# Designing a minibinder for a DUF1636 protein

An exposed β-strand poses a chemical problem: its backbone needs hydrogen-bond partners, while the side chains around it mix greasy surfaces with charges. The target, a DUF1636 domain-containing protein from Rhodobacterales, presents such a site. The starting 88-residue minibinder lays its first strand along the target's strand and rests its second helix on the neighbouring sheet. Every structure and binding effect here is computed rather than measured.

Target sequence: MSPAVVLHLCSTCDPSGFSGARDGLQAALSSAGIDAAVVAQPCMNACAAPVSLALQGAGRATYFFGGIDPEADLADIVATVKCYLASPEGWIEDATACGRLRHCLKGRIPALPRG

Starting binder: GKKSTTPTIRPKTGKPISYKKVYKKIKKKFEEKGLDEDDFKDAIKFLKFAANAGVLPINEDDDDDVDEDLDNLDFEVDVDIEEELDSG

The predicted pose of the binder on its target:
Amino acid sequence: MSPAVVLHLCSTCDPSGFSGARDGLQAALSSAGIDAAVVAQPCMNACAAPVSLALQGAGRATYFFGGIDPEADLADIVATVKCYLASPEGWIEDATACGRLRHCLKGRIPALPRG
Amino acid sequence: GKKSTTPTIRPKTGKPISYKKVYKKIKKKFEEKGLDEDDFKDAIKFLKFAANAGVLPINEDDDDDVDEDLDNLDFEVDVDIEEELDSG
């Protein structure tokens, strides 16, 4: 059974802080009633932007963020996930509610076409 | 104010596309816009994640030096510029 959204949190950018950040984010998402899983994503790239975070869901767009502070940005991450899940095919057209994450976006891919 | 630059990669089908062509298209778009080198580096991190996570189906058999027909691509790349508001 897959969650509605998977959050890929970089596990190598700040290894000592990763478990706390992952647990805090998972708890906040669960408290908000969001069907989400926060998973470790080993960083394959340089750590110039401290923490990478990606959103992924079946039939939905994929969002890739950099420069995330998982503790300071916690509320904005939850708001972004809510907006993502409320948006058709995960495509956020009005990112005002996403707060600081609106400015952390590093790339996105629309949901793949089925036809 | 600081500008935030993001690529959107839009596959036209669900079929595999060439990693090399996507890389070149992103690079060309960034060069056309005169965009920051750090933003380009972040765009490539995004591409690597998308390929590794299987979000973007990649045709890794395309490893020869090929004169590609760049006017008949099976994906699109758009580069959006969003100005950050430095409100005091």

Each variant is made from, and compared with, the working design, meaning the best so far. Replacements are always in the binder, and the residues they contact belong to the target.

## The paired strand and the sheet beside it

Variant 1 is Pro7Val + Gly14Thr + Val55Ala. Pro7 lies against target Gly107 and pairs with the Arg108 backbone, Gly14 grazes Pro113, and Val55 touches Gln56, Thr62 and Ile109. What follows from exchanging all three?

Prediction: This is a better predicted binder and becomes the working design. Val7 pairs with both target Lys106 and Arg108, while Ala55 keeps only Thr62. Valine has the backbone NH that proline lacks, so fuller strand pairing may explain the gain.

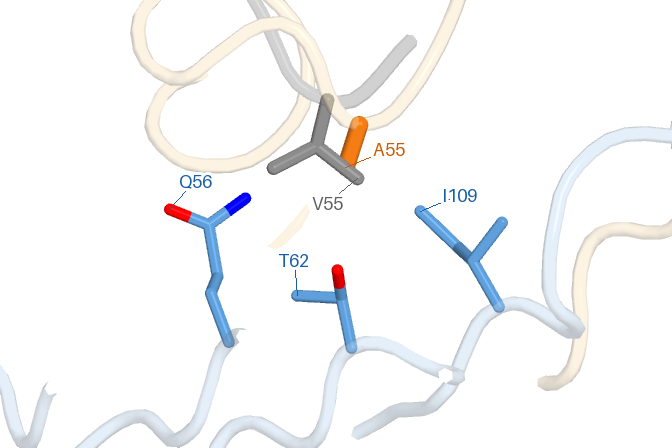
Val55Ala near target Gln56, Thr62 and Ile109, with the old side chain gray, the new one orange and target residues blue. Here and below, any dashes link polar atoms that lie close in one sampled model; only those that persist from model to model count as bonds in the text.

Variant 2 is Thr6Ile + Phe46Gln + Leu56Met + Glu82Ile. Thr6 hydrogen-bonds to target Leu105, Leu56 touches Ile109, and Glu82 skims Arg102 and His103. Helix residue Phe46 covers target Phe64 and Gly107 through Ile109. How does glutamine fare there?

Prediction: The result is a poorer predicted binder, with a shifted pose. Gln46 hydrogen-bonds to target Ser52 but leaves Ile109, and Ile6 loses threonine's hydrogen bond. An amide probably covers this greasy patch less well than a ring.

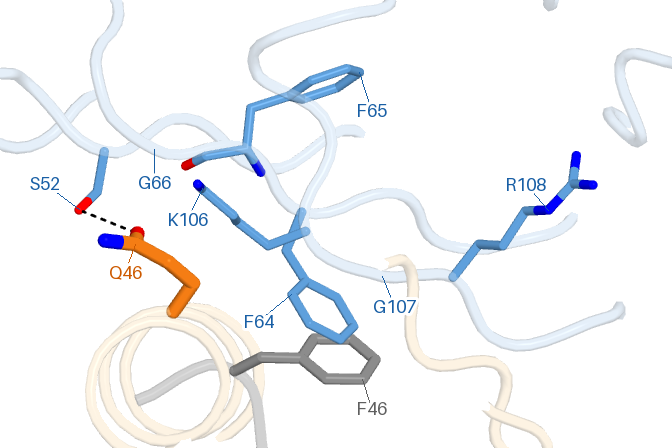
Phe46Gln among target Ser52, Phe64, Phe65, Gly66, Lys106, Gly107 and Arg108.

Variant 3 is Ser4Ile + Asp61Asn + Asp64Gly. Ser4, early in the binder's strand, rests against target His103, while both loop aspartates lack a lasting partner. Does added bulk with less negative charge matter?

Prediction: Predicted binding is essentially unchanged, and the working design stays. Ile4 still touches target His103, and the loop positions remain unengaged.

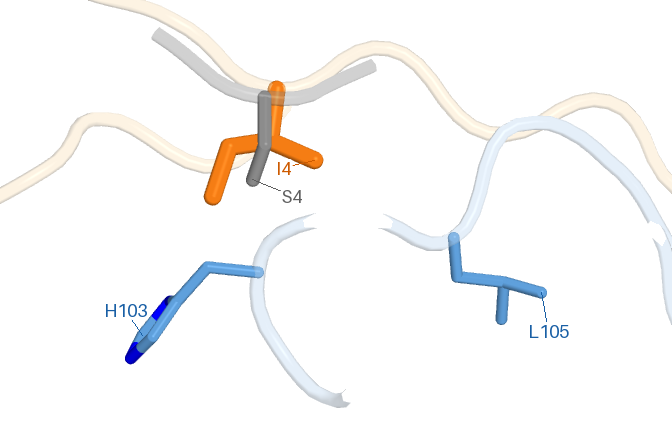
Ser4Ile beside target His103 and Leu105.

Variant 4 is Ser4Asn + Thr5Val + Lys45Asn + Ala53His. Ser4 meets target His103, Thr5 brushes Leu105 and Lys106, and Lys45 grazes Asn45, Ala46 and Phe64. Loop residue Ala53 makes a backbone hydrogen bond with target Gln56. What do these new side chains bring?

Prediction: They give a better predicted binder, the new working design. Asn4 hydrogen-bonds to target Lys106 and the backbones of His103 and Leu105. Binder Asn45 bonds to the backbone of target Asn45, and His53 adds a bond to Gln41. These polar links plausibly share the credit.

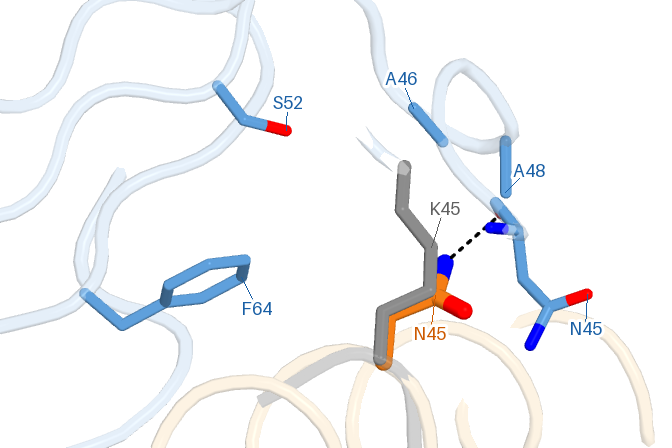
Lys45Asn near target Asn45, Ala46, Ala48, Ser52 and Phe64.

Variant 5 is Ile9Leu + Phe49Met + Pro57Ala. Ile9 pairs with target Arg108 and touches Ile109, and Pro57 meets Leu112. Helix residue Phe49 spans target His8, Ala54, Gln56, Thr62 and Phe64. Are other nonpolar residues equivalent?

Prediction: This is a much poorer predicted binder and is dropped. Leu9 keeps its contacts, but Met49 reaches only target Met44 and Phe64, and Ala57 lets go. A flexible chain seems unable to match the ring's broad coverage.

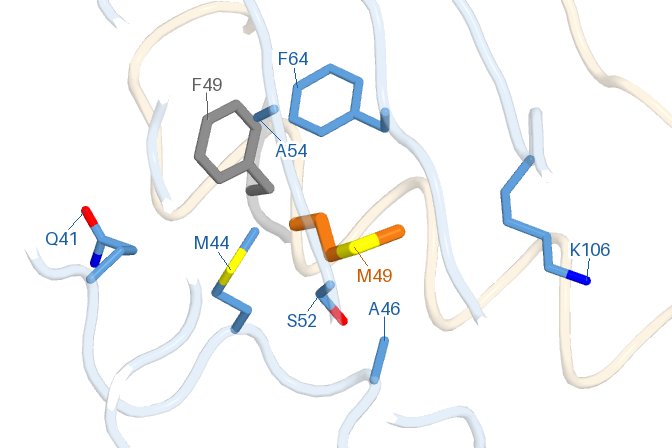
Phe49Met among target Gln41, Met44, Ala46, Ser52, Ala54, Phe64 and Lys106.

## The strand's flanks and the rim

Variant 6 is Asn4Thr + Ile9Phe + Pro11Trp + Lys48Thr. Asn4 hydrogen-bonds to target His103, Leu105 and Lys106. Ile9 touches Ile109, Pro11 touches Leu112, and Lys48 grazes target Asn45. What happens with a shorter polar residue and two added aromatics?

Prediction: A poorer predicted binder emerges and is set aside. Phe9 and Trp11 keep the same partners, while Thr4 loses asparagine's hydrogen bonds, a likely contributor.

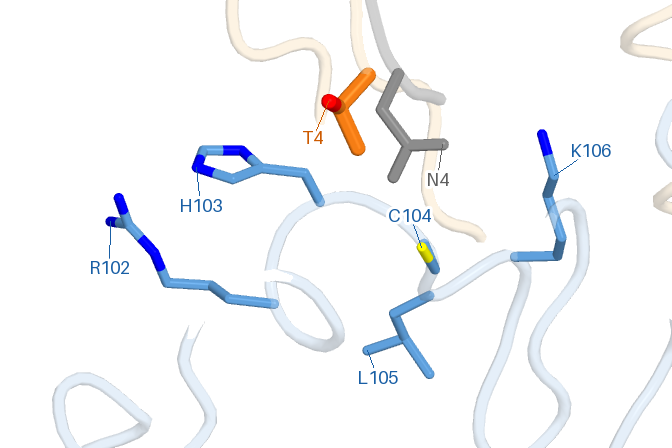
Asn4Thr beside target Arg102, His103, Cys104, Leu105 and Lys106.

Variant 7 is Lys48Arg + Leu85Pro + Asp86Pro. Lys48 only brushes target Asn45, and the other two sit unengaged in the binder's tail. Does stiffening that tail register?

Prediction: The variant is neither a better nor a poorer predicted binder, so it is not kept. None of the new residues holds a contact, suggesting that these positions contribute little.

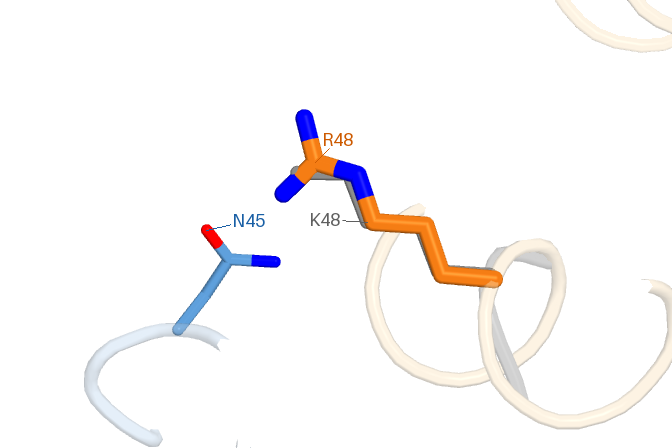
Lys48Arg near target Asn45.

Variant 8 is Thr8Glu + Pro11Met + Thr14Asp + Glu84Ser. Thr8 skims target Trp91, Arg108 and Pro110, Pro11 meets Leu112, Thr14 meets Pro113, and Glu84 is free. What does an acid near the target's arginine do?

Prediction: Predicted binding stays about level, and nothing carries forward. Glu8 forms a salt bridge with target Arg108 and touches Trp91, but Met11 loosens and Asp14 detaches. Gains and losses may cancel, or an exposed salt bridge may be worth little.

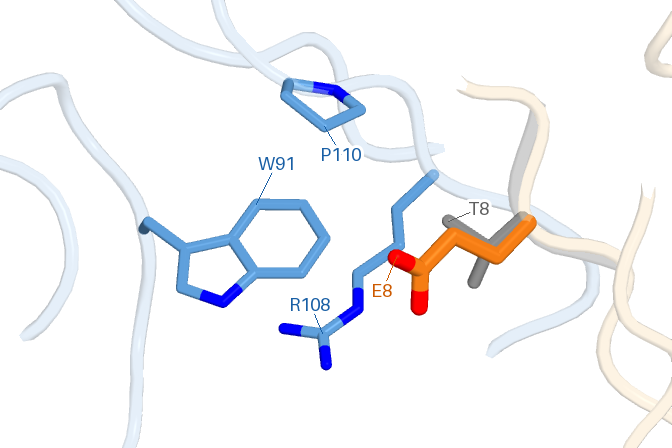
Thr8Glu beside target Trp91, Arg108 and Pro110.

Variant 9 is Arg10Lys + Glu82Val + Glu84Asp. Arg10 lies against target Trp91 and Pro110. Glu82, in the binder's second strand, hydrogen-bonds to His103, and Glu84 has no partner. How particular are these positions?

Prediction: This is a comparable predicted binder, leaving the working design in place. Lys10 keeps both contacts, presumably through its similarly long chain. Val82 loses the hydrogen bond, which appears dispensable.

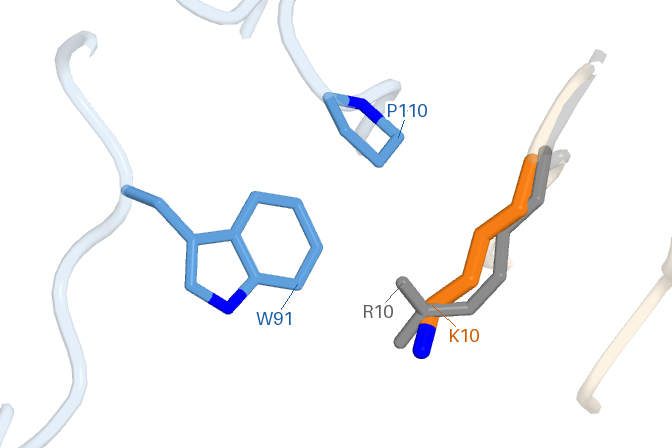
Arg10Lys against target Trp91 and Pro110.

## The helix and loop around target Phe64 and Ile109

Variant 10 is Phe46Trp + Pro57Glu + Glu82Ala. Phe46 covers target Phe64 and Gly107 through Ile109, Pro57 touches Leu112, and Glu82 bonds to His103. How does a larger ring fit?

Prediction: The variant is a far poorer predicted binder and is discarded. Trp46 trades target Arg108 for Lys106, Glu57 and Ala82 make no contact, and binder Asn4 and Asp42 both lose contacts. The indole may crowd the interface, though losing Pro57 could matter too.

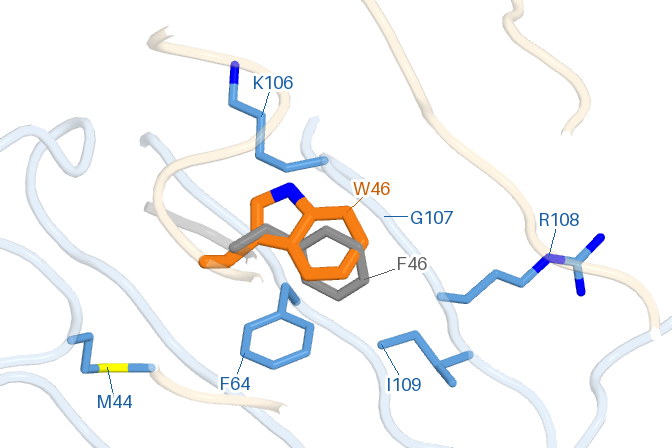
Phe46Trp among target Met44, Phe64, Lys106, Gly107, Arg108 and Ile109.

Variant 11 is Phe46Tyr + Glu82Arg + Glu84Arg. Again Phe46 starts against target Phe64 and Gly107 through Ile109, with Glu82 on His103 and Glu84 free. What do a hydroxyl and two charge reversals change?

Prediction: Together they make a poorer predicted binder, which is not kept. Tyr46 touches only target Phe64 and Lys106, and Arg84 sits near the positive Lys106. Both reduced packing and charge repulsion are plausible causes.

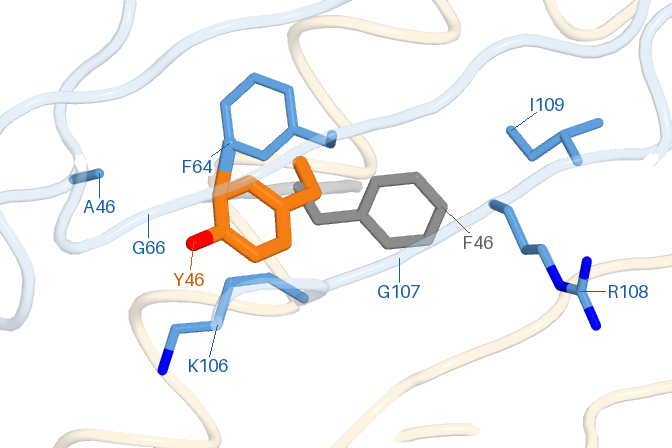
Phe46Tyr near target Ala46, Phe64, Gly66, Lys106, Gly107, Arg108 and Ile109.

Variant 12 is Ile9Thr + Asp42Val + Leu56Asp. Ile9 and loop residue Leu56 both touch target Ile109, while helix residue Asp42 forms a salt bridge with Lys106. Can polar and nonpolar roles be swapped?

Prediction: The swap yields a much poorer predicted binder and is abandoned. Thr9 keeps its backbone pairing, but neither it nor Asp56 touches target Ile109. Val42 meets Lys106 without a salt bridge. Uncovering the isoleucine and removing the lysine's counter-charge probably both cost.

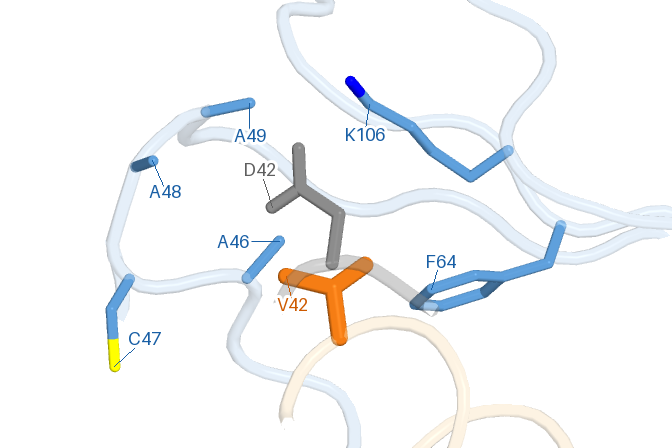
Asp42Val near target Ala46, Cys47, Ala48, Ala49, Phe64 and Lys106.

Variant 13 is Asn4Gln + Val5Lys + Ile9Gln + His53Arg. Asn4 bonds to target His103, Leu105 and Lys106, and Val5 grazes the latter two. Ile9 touches Ile109, and His53 bonds to Gln41 and Gln56. What comes of longer polar chains?

Prediction: This is a far poorer predicted binder, and the working design stands. The complex cannot be modelled reliably, so no contacts are available to explain the loss.

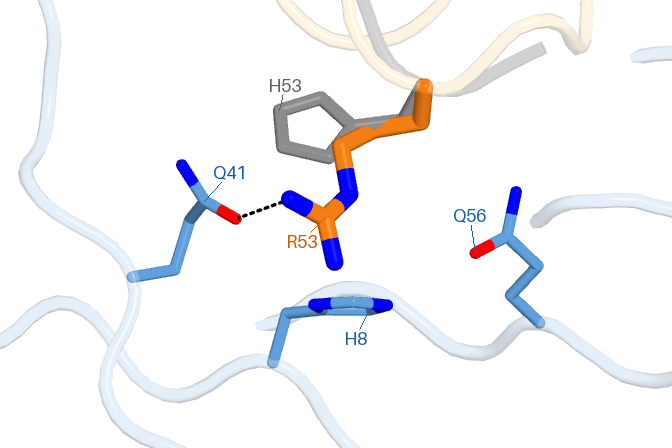
His53Arg near target His8, Gln41 and Gln56.

Variant 14 is Asn45Trp + Phe49Leu + Leu56Ala. Binder Asn45 bonds to the backbone of target Asn45, Phe49 spreads over the sheet around Phe64, and Leu56 touches Ile109. Can the aromatic bulk move one helical turn?

Prediction: Moving it gives a much poorer predicted binder, also dropped. Trp45 reaches target Met44, Ser52 and Lys106, and Ala56 still meets Ile109, but Leu49 retains only Phe64. The new ring apparently cannot make up for the lost coverage and hydrogen bond.

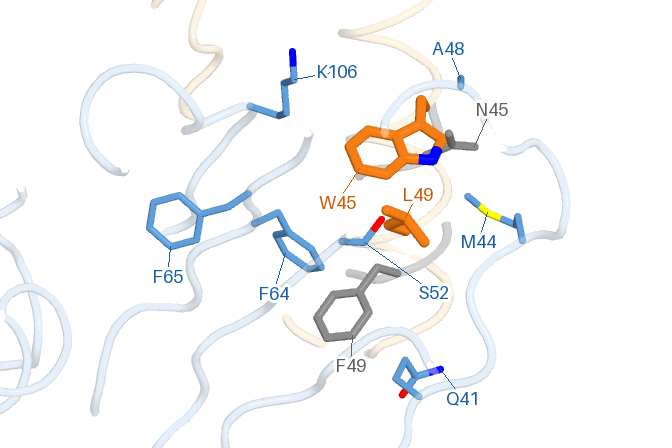
Asn45Trp + Phe49Leu among target Gln41, Met44, Ala48, Ser52, Phe64, Phe65 and Lys106.

## Where strand and helix meet the target

Variant 15 is Ile9Val + Glu82Asp + Glu84Tyr. Ile9 pairs with target Arg108 and touches Ile109, Glu82 bonds to His103, and Glu84 is unengaged. Does trimming the isoleucine matter?

Prediction: Predicted binding hardly moves, so the working design remains. Val9 keeps the pairing but loses target Ile109, Asp82 disengages, and Tyr84 meets Arg102 and His103. The backbone bond at position 9 may count for more than its side-chain contact.

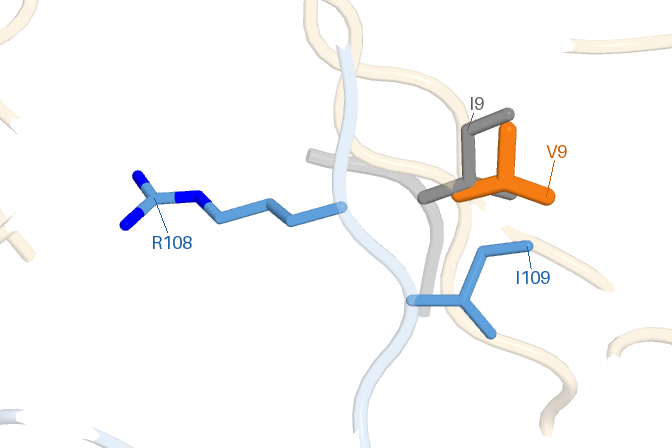
Ile9Val beside target Arg108 and Ile109.

Variant 16 is Asn4Glu + Arg10Leu + Ala50Tyr + Pro57Gln. Asn4 bonds to target His103, Leu105 and Lys106, and Arg10 touches Trp91 and Pro110. Ala50 grazes Ile109, and Pro57 meets Leu112. How does the interface take an extra ring?

Prediction: The outcome is a poorer predicted binder, which is left behind. Tyr50 reaches target Thr62 and Ile109, but binder Ala55 and Leu56 lose those same partners, suggesting displacement. Glu4 keeps only His103, Leu10 only Pro110, and Gln57 nothing.

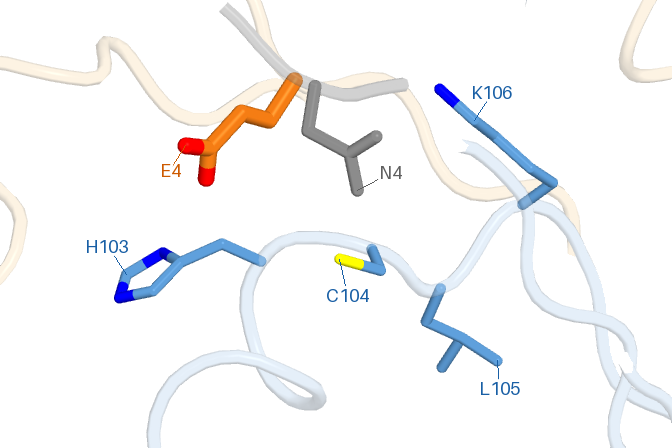
Asn4Glu beside target His103, Cys104, Leu105 and Lys106.

Variant 17 is Pro11Phe + Lys41Tyr + Phe49Met + Glu84Gln. Pro11 touches target Leu112, Lys41 touches Ala48, Phe49 spans the sheet from His8 to Phe64, and Glu84 is free. Can rings elsewhere stand in for Phe49?

Prediction: This is a far poorer predicted binder and is not adopted. Phe11 adds target Ile109 and Gln84 meets His103, but Tyr41 only brushes target Asn45 and Met49 holds just Gln41 and Phe64. Reduced coverage at position 49 again looks responsible.

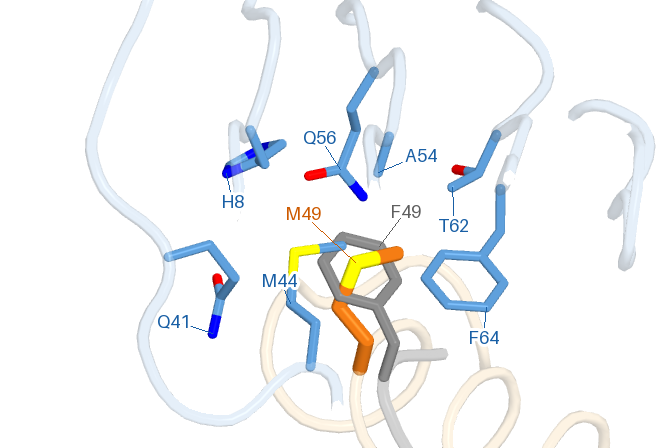
Phe49Met among target His8, Gln41, Met44, Ala54, Gln56, Thr62 and Phe64.

Variant 18 is Ile9Pro + Asp42Pro + Phe46Val + Phe49Leu. Ile9 pairs with target Arg108, Asp42 forms a salt bridge with Lys106, and both phenylalanines flank Phe64. What do prolines and smaller nonpolar residues do here?

Prediction: They produce a much poorer predicted binder with no trustworthy pose, and it is discarded. Proline removes a backbone donor and can disrupt strands and helices, while both rings are gone. Any of these could contribute.

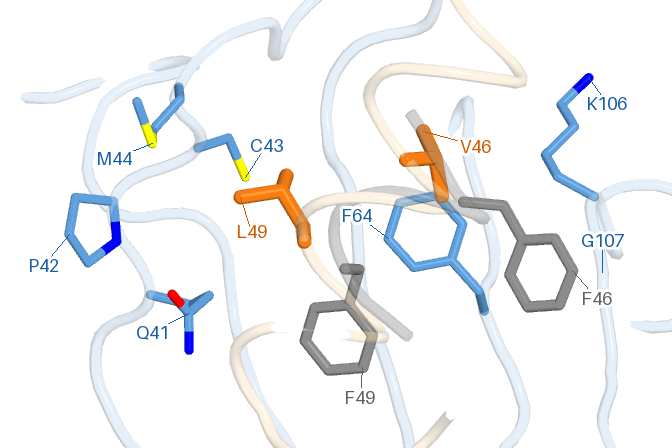
Phe49Leu + Phe46Val laid onto the working design's pose, near target Gln41, Pro42, Cys43, Met44, Phe64, Lys106 and Gly107.

## What this target wants

The best design is variant 4, a better predicted binder than the start, with a confidently modelled interface. It carries Ser4Asn + Thr5Val + Pro7Val + Gly14Thr + Lys45Asn + Ala53His + Val55Ala.

Final binder: GKKNVTVTIRPKTTKPISYKKVYKKIKKKFEEKGLDEDDFKDAINFLKFAANHGALPINEDDDDDVDEDLDNLDFEVDVDIEEELDSG

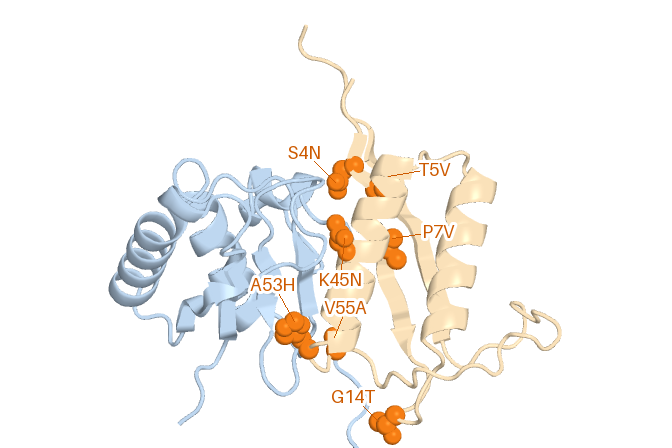
The final complex, with the target pale blue, the binder pale orange and side chains that differ from the start as orange spheres.

Because replacements come in groups, each position's role is an inference. The predictions favor a binder strand that pairs with target Lys106 and Arg108, using strand-friendly residues such as valine at 7 and isoleucine or valine at 9. They favor phenylalanine at both 46 and 49, covering the surface around target Phe64, with Leu56 against Ile109 and Pro57 against Leu112.

Around that core they favor compact polar side chains: Asn4 for the target's His103 to Lys106 stretch, Asp42 for Lys106, Asn45 for the backbone of target Asn45, and His53 for Gln41. Binder positions 8, 48, 82 and 84 to 86 appear more tolerant. The predictions disfavor replacing either phenylalanine, even with another aromatic at 46, and caution against charge at 56 or 57, bulk at 50, positive charge near target Lys106, and proline at 7, 9 or 42.